The binder, a nanobody, covers a patch of the flagellar protein FlbD from Bacillota made up of short strands and the loops beside them. The strands offer hydrophobic side chains and backbone groups free to hydrogen bond, while one loop presents a proline next to an aspartate.

Target sequence: MIELVGLNGKTFFLNADLIFKIEETPDTIITLVDDRNIIVRNKAVEIKKLIIEYRREILADSQNLDSINKER

Starting nanobody: EVQLVESGGGLVQPGGSLRLSCAASRFSIEENNTQWVRQAPGKGLEWVSYIAAYDGSTKYPDSVKGRFTISRDNAKNTLYLQMNSLRPEDTAVYYCAARVIYDDGNIAPVRIYRGQGTLVTVSS

In silico complex, binder last:
Amino acid sequence: MIELVGLNGKTFFLNADLIFKIEETPDTIITLVDDRNIIVRNKAVEIKKLIIEYRREILADSQNLDSINKER
Amino acid sequence: EVQLVESGGGLVQPGGSLRLSCAASRFSIEENNTQWVRQAPGKGLEWVSYIAAYDGSTKYPDSVKGRFTISRDNAKNTLYLQMNSLRPEDTAVYYCAARVIYDDGNIAPVRIYRGQGTLVTVSS
Repeated sequence: MIELVGLNGKTFFLNADLIFKIEETPDTIITLVDDRNIIVRNKAVEIKKLIIEYRREILADSQNLDSINKER
Repeated sequence: EVQLVESGGGLVQPGGSLRLSCAASRFSIEENNTQWVRQAPGKGLEWVSYIAAYDGSTKYPDSVKGRFTISRDNAKNTLYLQMNSLRPEDTAVYYCAARVIYDDGNIAPVRIYRGQGTLVTVSS
């Protein structure tokens, strides 16, 4: 899940795996895999960074679980 | 039945000027973000001007900045593009487009509408 800012200024979480593409033309528009479009206040570069960080956290958690299992 | 109808395209010489119009119906151009986009032969869509809902702030890509001016008449619900100092590379079909928002709480889902386009040819 990544945290995004909607047009009304309130935050919401989006499953990053549902993103088909992100365009800044010049509004930031997220196209979902089901072809829905949403506008967010975030910049496209910011969303890219959020996705990368989300995936790093998942990888780190998987590696930590493996370390815990080995110590048992 | 949202409709966008462009007009004003034609043949113009390099250095010339042209004004495009877009009549919008069944949505408010004041309340929704609107823009002009173009498609040159064999190319993808490129946005060339943008005007924000309500405050009317505008944005332009570097390729047209200083030459193109987007405006709107909220009373006529009509969008305009003034194109000056036209170049052969400005040859394209020009479309007006709108991102029409549904009120859906925190998420801002949009439907994207685009008119039929008007051809602008810049040639000697």

All structures and outcomes here are computed predictions that have not been tested by experiment. Numbering is sequential along each chain and follows no antibody scheme.

At the start, binder N33, Q35, W47, Y50, K59 and R99 gather around the target loop from T25 to D27. In the binder's CDR3 loop, A108 and V110 pair backbone to backbone with target I39 and N37. This design is the first current lead.

## Trial 1: positions 33, 107 and 108

The changes are N to H at position 33, I to V at 107 and A to K at 108. Binder N33 hydrogen bonds to target D27, I107 rests on target F12 and I38, and A108 touches target L7 while pairing with I39.

In the computational screen, these changes are predicted to weaken binding greatly. No reliable pose emerges. A long, charged lysine may suit the hydrophobic patch poorly, but the three effects cannot be separated.

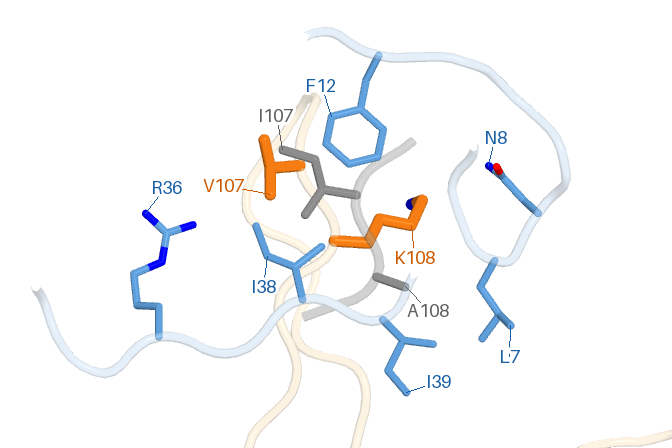
I to V at 107 and A to K at 108, with old side chains gray, new ones orange, and target residues including L7, F12 and I38 blue. In every panel, a dashed line is a polar contact in that particular model; only those that persist from model to model count as bonds in the text.

## Trial 2: positions 50 and 106

Y to E at position 50 comes with N to D at 106. Y50, in CDR2, lies against target P26 and D27 and hydrogen bonds to the latter, while N106 touches target K10.

In simulations of the complex, the variant is predicted to bind less favorably than the current lead. Its placement is uncertain, though repulsion between the new glutamate and target D27 is a plausible cause.

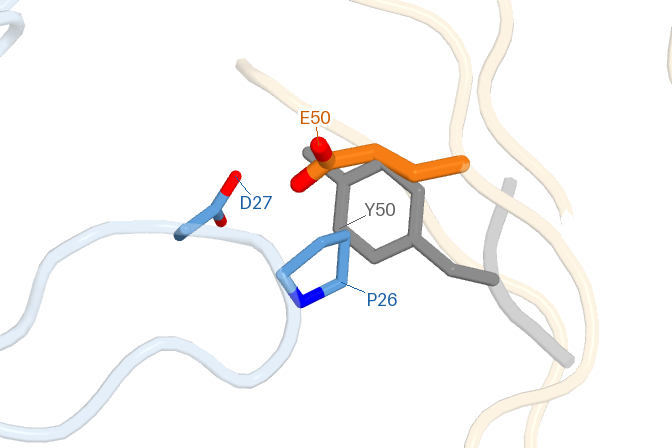
Y to E at 50 beside target P26 and D27.

## Trial 3: positions 99 and 106

This trial makes R to H at position 99 and N to L at 106, the neighbor of target K10. Binder R99 forms a salt bridge with target D27, hydrogen bonds to the side chain and backbone of T25, and leans on I29.

With these changes, the modelled association seems to deteriorate. The new contacts cannot be read with confidence. Histidine, shorter and mostly neutral, probably cannot replace arginine's reach and charge, although L106 may also contribute.

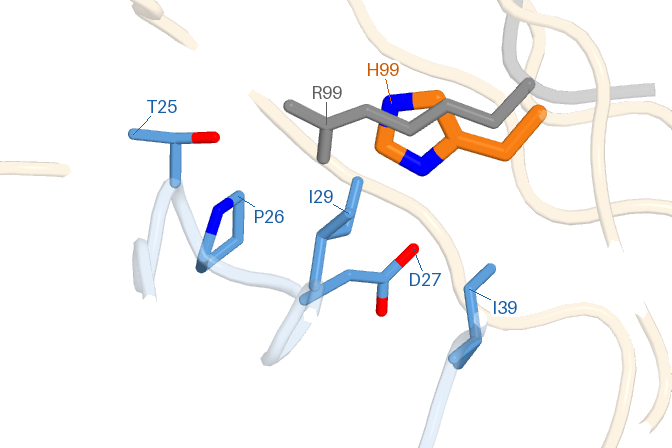
R to H at 99 near target T25, D27 and I29.

## Trial 4: positions 50, 108 and 112

The changes are Y to E at position 50, A to N at 108 and I to D at 112. On the target, the tyrosine touches P26 and D27, the alanine L7 and I39, and the isoleucine N37.

The screen predicts much weaker binding, with no dependable pose. Making three packing residues acidic or polar at once likely removes much of the hydrophobic contact.

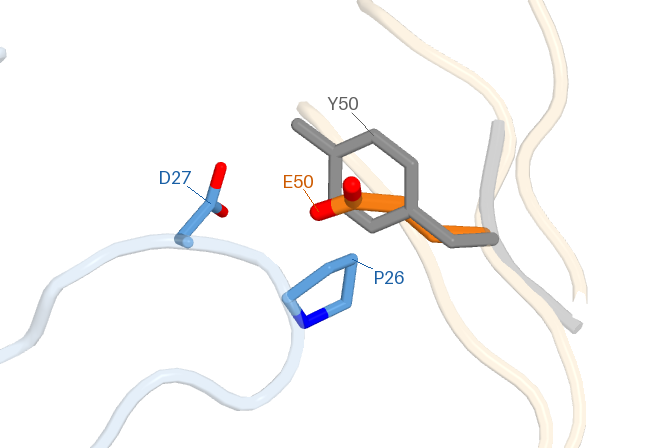
Y to E at 50 near target P26 and D27, with the variant laid onto the earlier design's pose.

## Trial 5: positions 107 and 109

I to L at position 107 is paired with P to W at 109. I107 sits on target F12 and I38, whereas P109 only grazes target N37 and I38.

In simulations, this variant is predicted to bind more favorably than the current lead, and both changes carry forward. W109 lies against target L32, R36 and I38, while L107 keeps only F12. The broad indole ring probably helps by covering surface that proline leaves open, though neither change is tested alone here.

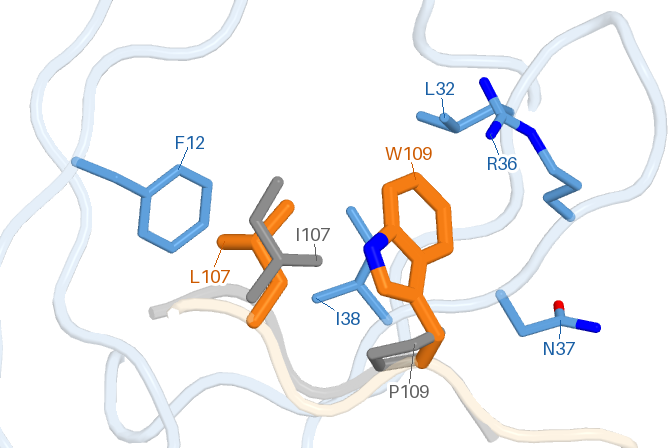
P to W at 109 and I to L at 107 among target F12, L32, R36 and I38.

## Trial 6: positions 50 and 106

Y to E at position 50 and N to D at 106 are now made in the new current lead. Y50 still contacts target P26 and D27, and N106 just brushes target N8.

With this pair, the predicted association appears to worsen. E50 puts its negative charge near target D27, and D106 finds no lasting partner. Repulsion and the loss of ring packing are the likely costs.

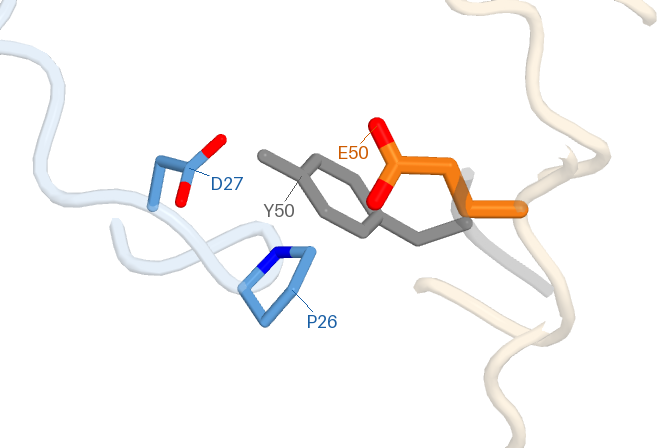
Y to E at 50 next to target P26 and D27.

## Trial 7: positions 50 and 110

The changes are Y to N at position 50, facing target P26 and D27, and V to S at 110. Besides its backbone bond, V110 nestles against target N37 and I39.

In the screen, these changes are predicted to weaken binding sharply, and the binder has no clear placement. Both replacements are small and polar, so packing may suffer on the target's loop and strand together.

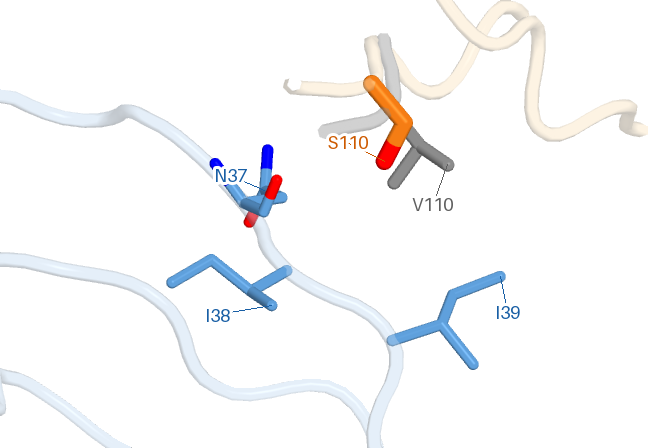
V to S at 110 near target N37, I38 and I39, with the variant laid onto the earlier design's pose.

## Trial 8: position 108

The single change is A to V at position 108. The alanine touches target L7 and I39 and pairs with the I39 backbone.

From the simulations, the variant is expected to bind about as favorably as the current lead, and it is not kept. V108 preserves those contacts and adds target N8. Binder D103 and G105 gain hydrogen bonds to target N8 and K10 respectively, while binder I112 leaves target N37. The gains and the loss may offset each other.

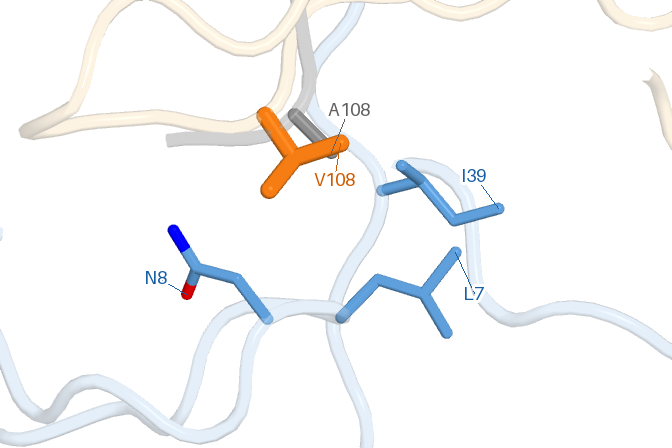
A to V at 108 beside target L7, N8 and I39.

## Trial 9: position 110

V to Y at position 110 replaces the valine that lies on target N37 and I39 and bonds to the N37 backbone.

With this change, the computed association seems to deteriorate severely. There is no trustworthy pose to inspect. Compact, beta-branched valine suits strand pairing, and a tyrosine ring may be too large for this spot.

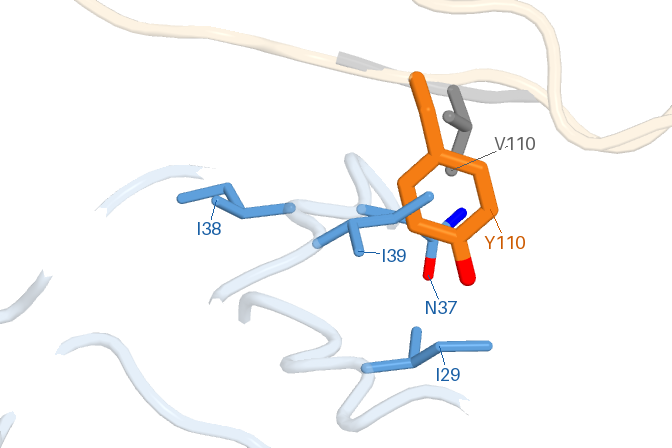
V to Y at 110 near target I29, N37 and I39.

## Trial 10: positions 33, 50 and 99

This trial combines N to V at position 33, Y to R at 50 and R to S at 99. All three old residues make polar contacts with target D27, and R99 also holds T25 and I29.

The screen predicts weaker binding. R50 lies on target P26 and forms a salt bridge with D27, but V33 and S99 hardly reach the target. Binder A108 also loses target L7, and I112 loses target N37. The new salt bridge apparently cannot make up for the dismantled network.

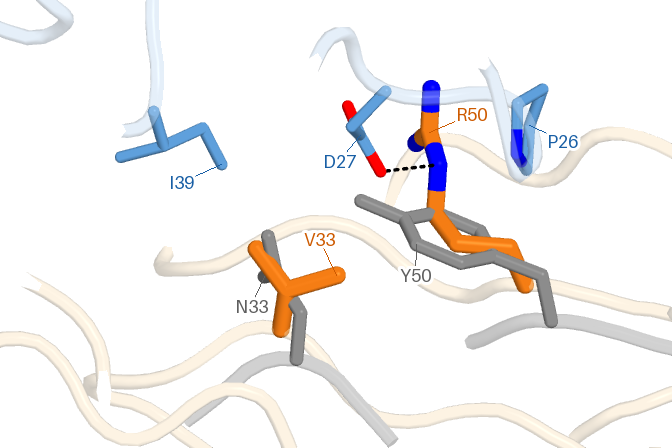
Y to R at 50 and N to V at 33 with target P26, D27 and I39.

## Trial 11: positions 50, 104 and 108

The changes are Y to F at position 50, D to E at 104 and A to V at 108. Y50 contacts target P26 and D27, D104 has no stable partner, and A108 touches target L7 and I39.

In simulations, the variant is predicted to bind more favorably than the current lead, and it takes over that role. F50 keeps the ring packing without the hydrogen bond, E104 remains unengaged, and V108 shifts onto target F12 with its backbone bond intact. Binder R99 gains packing against target D27, and L107 moves from target F12 to N8. The tyrosine hydroxyl looks dispensable, but the contacts do not single out a cause for the gain.

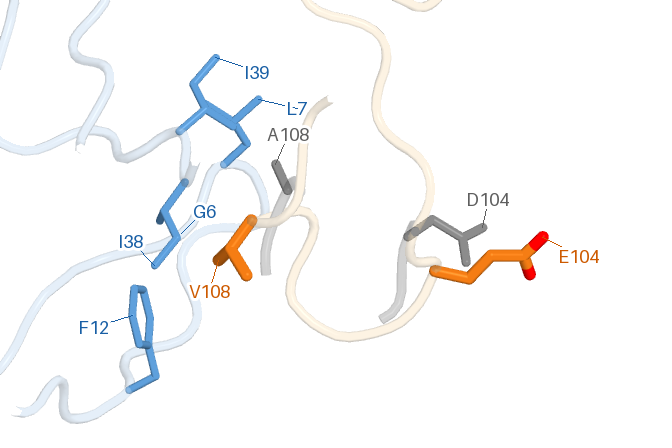
A to V at 108 and D to E at 104 with target L7, F12 and I39.

## Trial 12: positions 33 and 106

N to Y is made at both position 33 and position 106. N33 hydrogen bonds to target D27, while N106 only skims the target between G6 and F12.

With the two tyrosines, the modelled association seems to worsen greatly. Y33 rests on target L7 instead of bonding to D27, Y106 scarcely meets target F12, and binder R99 loses its salt bridge. A bulky ring at 33 probably disrupts the polar grip on D27.

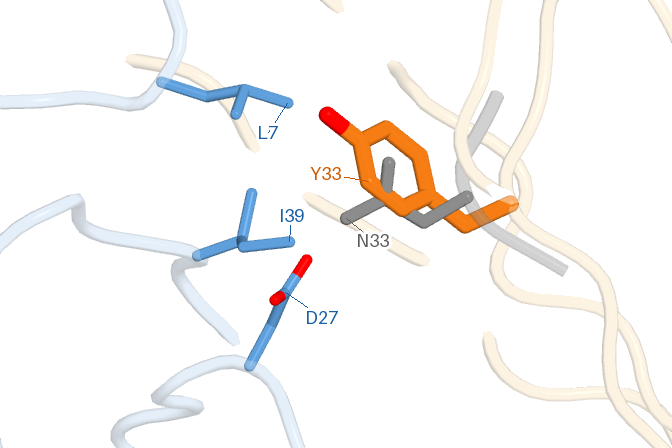
N to Y at 33 near target L7, D27 and I39.

## Trial 13: positions 50 and 108

F to E at position 50 comes with V to Q at 108. F50 covers target P26 and D27, and V108 touches target F12 while pairing with I39.

In the screen, the pair is predicted to weaken binding greatly. Q108 keeps the pairing and hydrogen bonds to the backbone of target L7 and N8. However, E50 makes no steady contact, binder N33 releases target D27, and binder K59 leaves target P26. As in every trial with E50, an acid facing D27 is a likely liability.

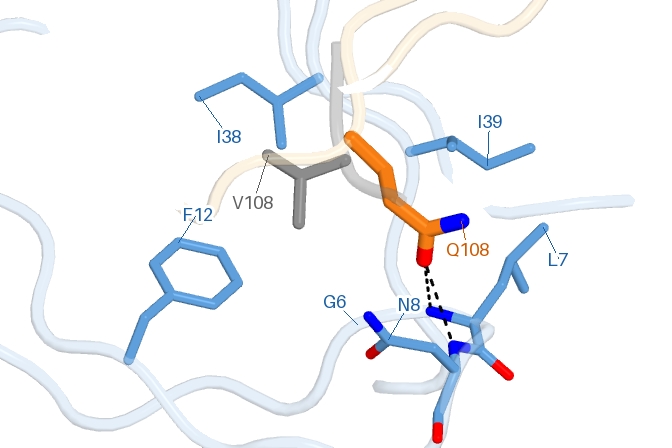
V to Q at 108 among target L7, N8, F12 and I39.

## Trial 14: position 107

L to I at position 107 restores the starting residue. In the current lead, the leucine rests on target N8.

In simulations, this variant is predicted to bind far more favorably, and it becomes the current lead. I107 settles on target F12 and I38. Binder E104 gains a hydrogen bond to target N8, N106 meets target K10, and V108 trades target F12 for L7. Isoleucine's branching near the backbone seems to seat this stretch of CDR3 better, which also points to W109 as the useful change in trial 5.

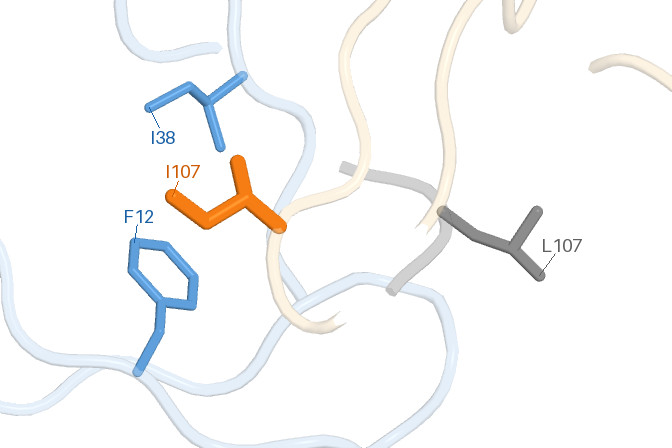
L to I at 107 by target F12 and I38, with the old binder laid onto the new pose.

## Trial 15: position 104

E to D at position 104 shortens the side chain that hydrogen bonds to target N8.

With this change, the predicted association seems to deteriorate. D104 has no steady contact, and the backbone of binder G105 switches from target N8 to K10. Binder N106 and R99 lose their packing on target K10 and I29 respectively. Since the charge is unchanged, glutamate's extra reach is probably what matters.

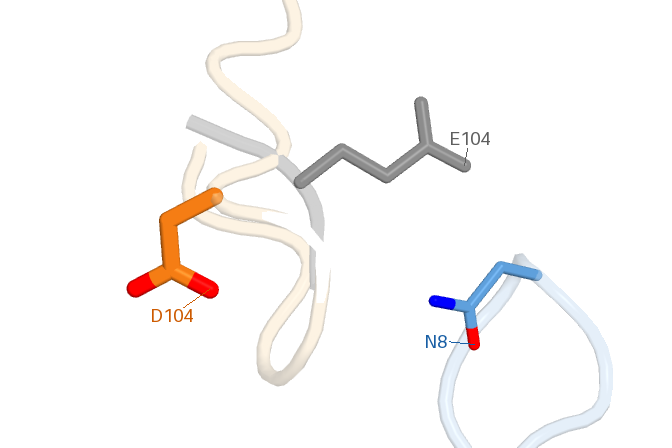
E to D at 104 near target N8.

## Trial 16: positions 50, 59 and 110

The changes are F to R at position 50, K to H at 59 and V to L at 110. F50 covers target P26 and D27, K59 touches target P26 near the like-charged K43, and V110 lies on target N37 and I39.

The screen predicts much weaker binding and yields no convincing pose. Leucine may fit the strand less well than valine, but the loss cannot be assigned to one change.

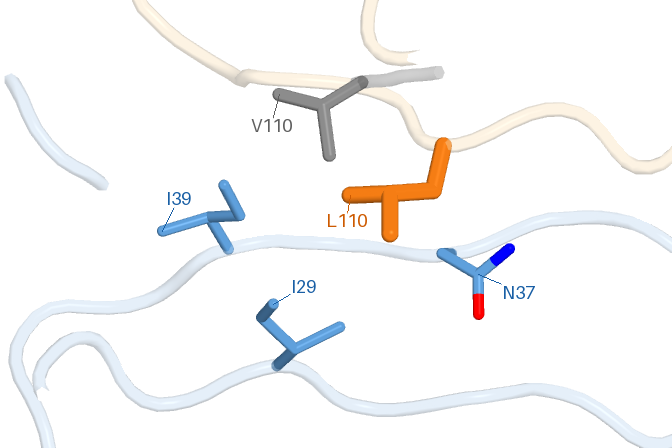
V to L at 110 beside target I29, N37 and I39.

## What the predictions favor

The best design overall comes from trial 14 and is predicted to bind far more favorably than the start. It carries Y to F at position 50, D to E at 104, A to V at 108 and P to W at 109.

Final nanobody: EVQLVESGGGLVQPGGSLRLSCAASRFSIEENNTQWVRQAPGKGLEWVSFIAAYDGSTKYPDSVKGRFTISRDNAKNTLYLQMNSLRPEDTAVYYCAARVIYDEGNIVWVRIYRGQGTLVTVSS

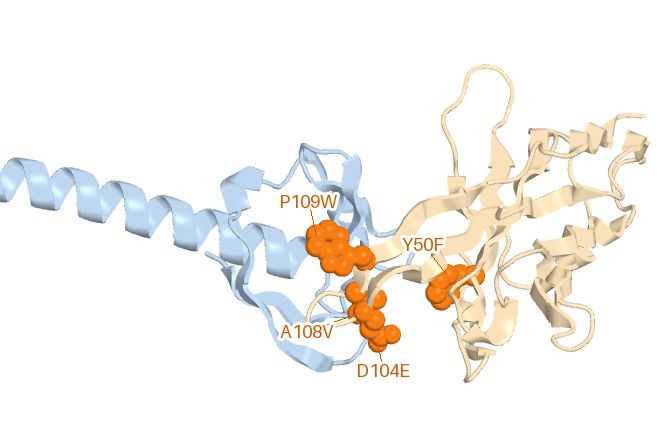
The final complex, with the target pale blue, the binder pale orange and side chains that differ from the start as orange spheres.

Along the target's strands, the predictions favor a hydrophobic CDR3 that pairs with the backbone of N37 and I39. That means isoleucine at binder position 107, alanine or valine at 108, probably a broad aromatic at 109, and compact valine at 110. With I107 in place, glutamate at 104 is preferred to aspartate, apparently because it reaches target N8.

Around target T25 to D27, they favor binder N33 and R99 as polar partners and an aromatic ring at 50, supported by the unvaried Q35 and W47. They argue against tyrosine at 110 and, on the evidence of combined changes, against an acid at 50, a bulky ring at 33, polar or charged residues at 108, and giving up the arginine at 99.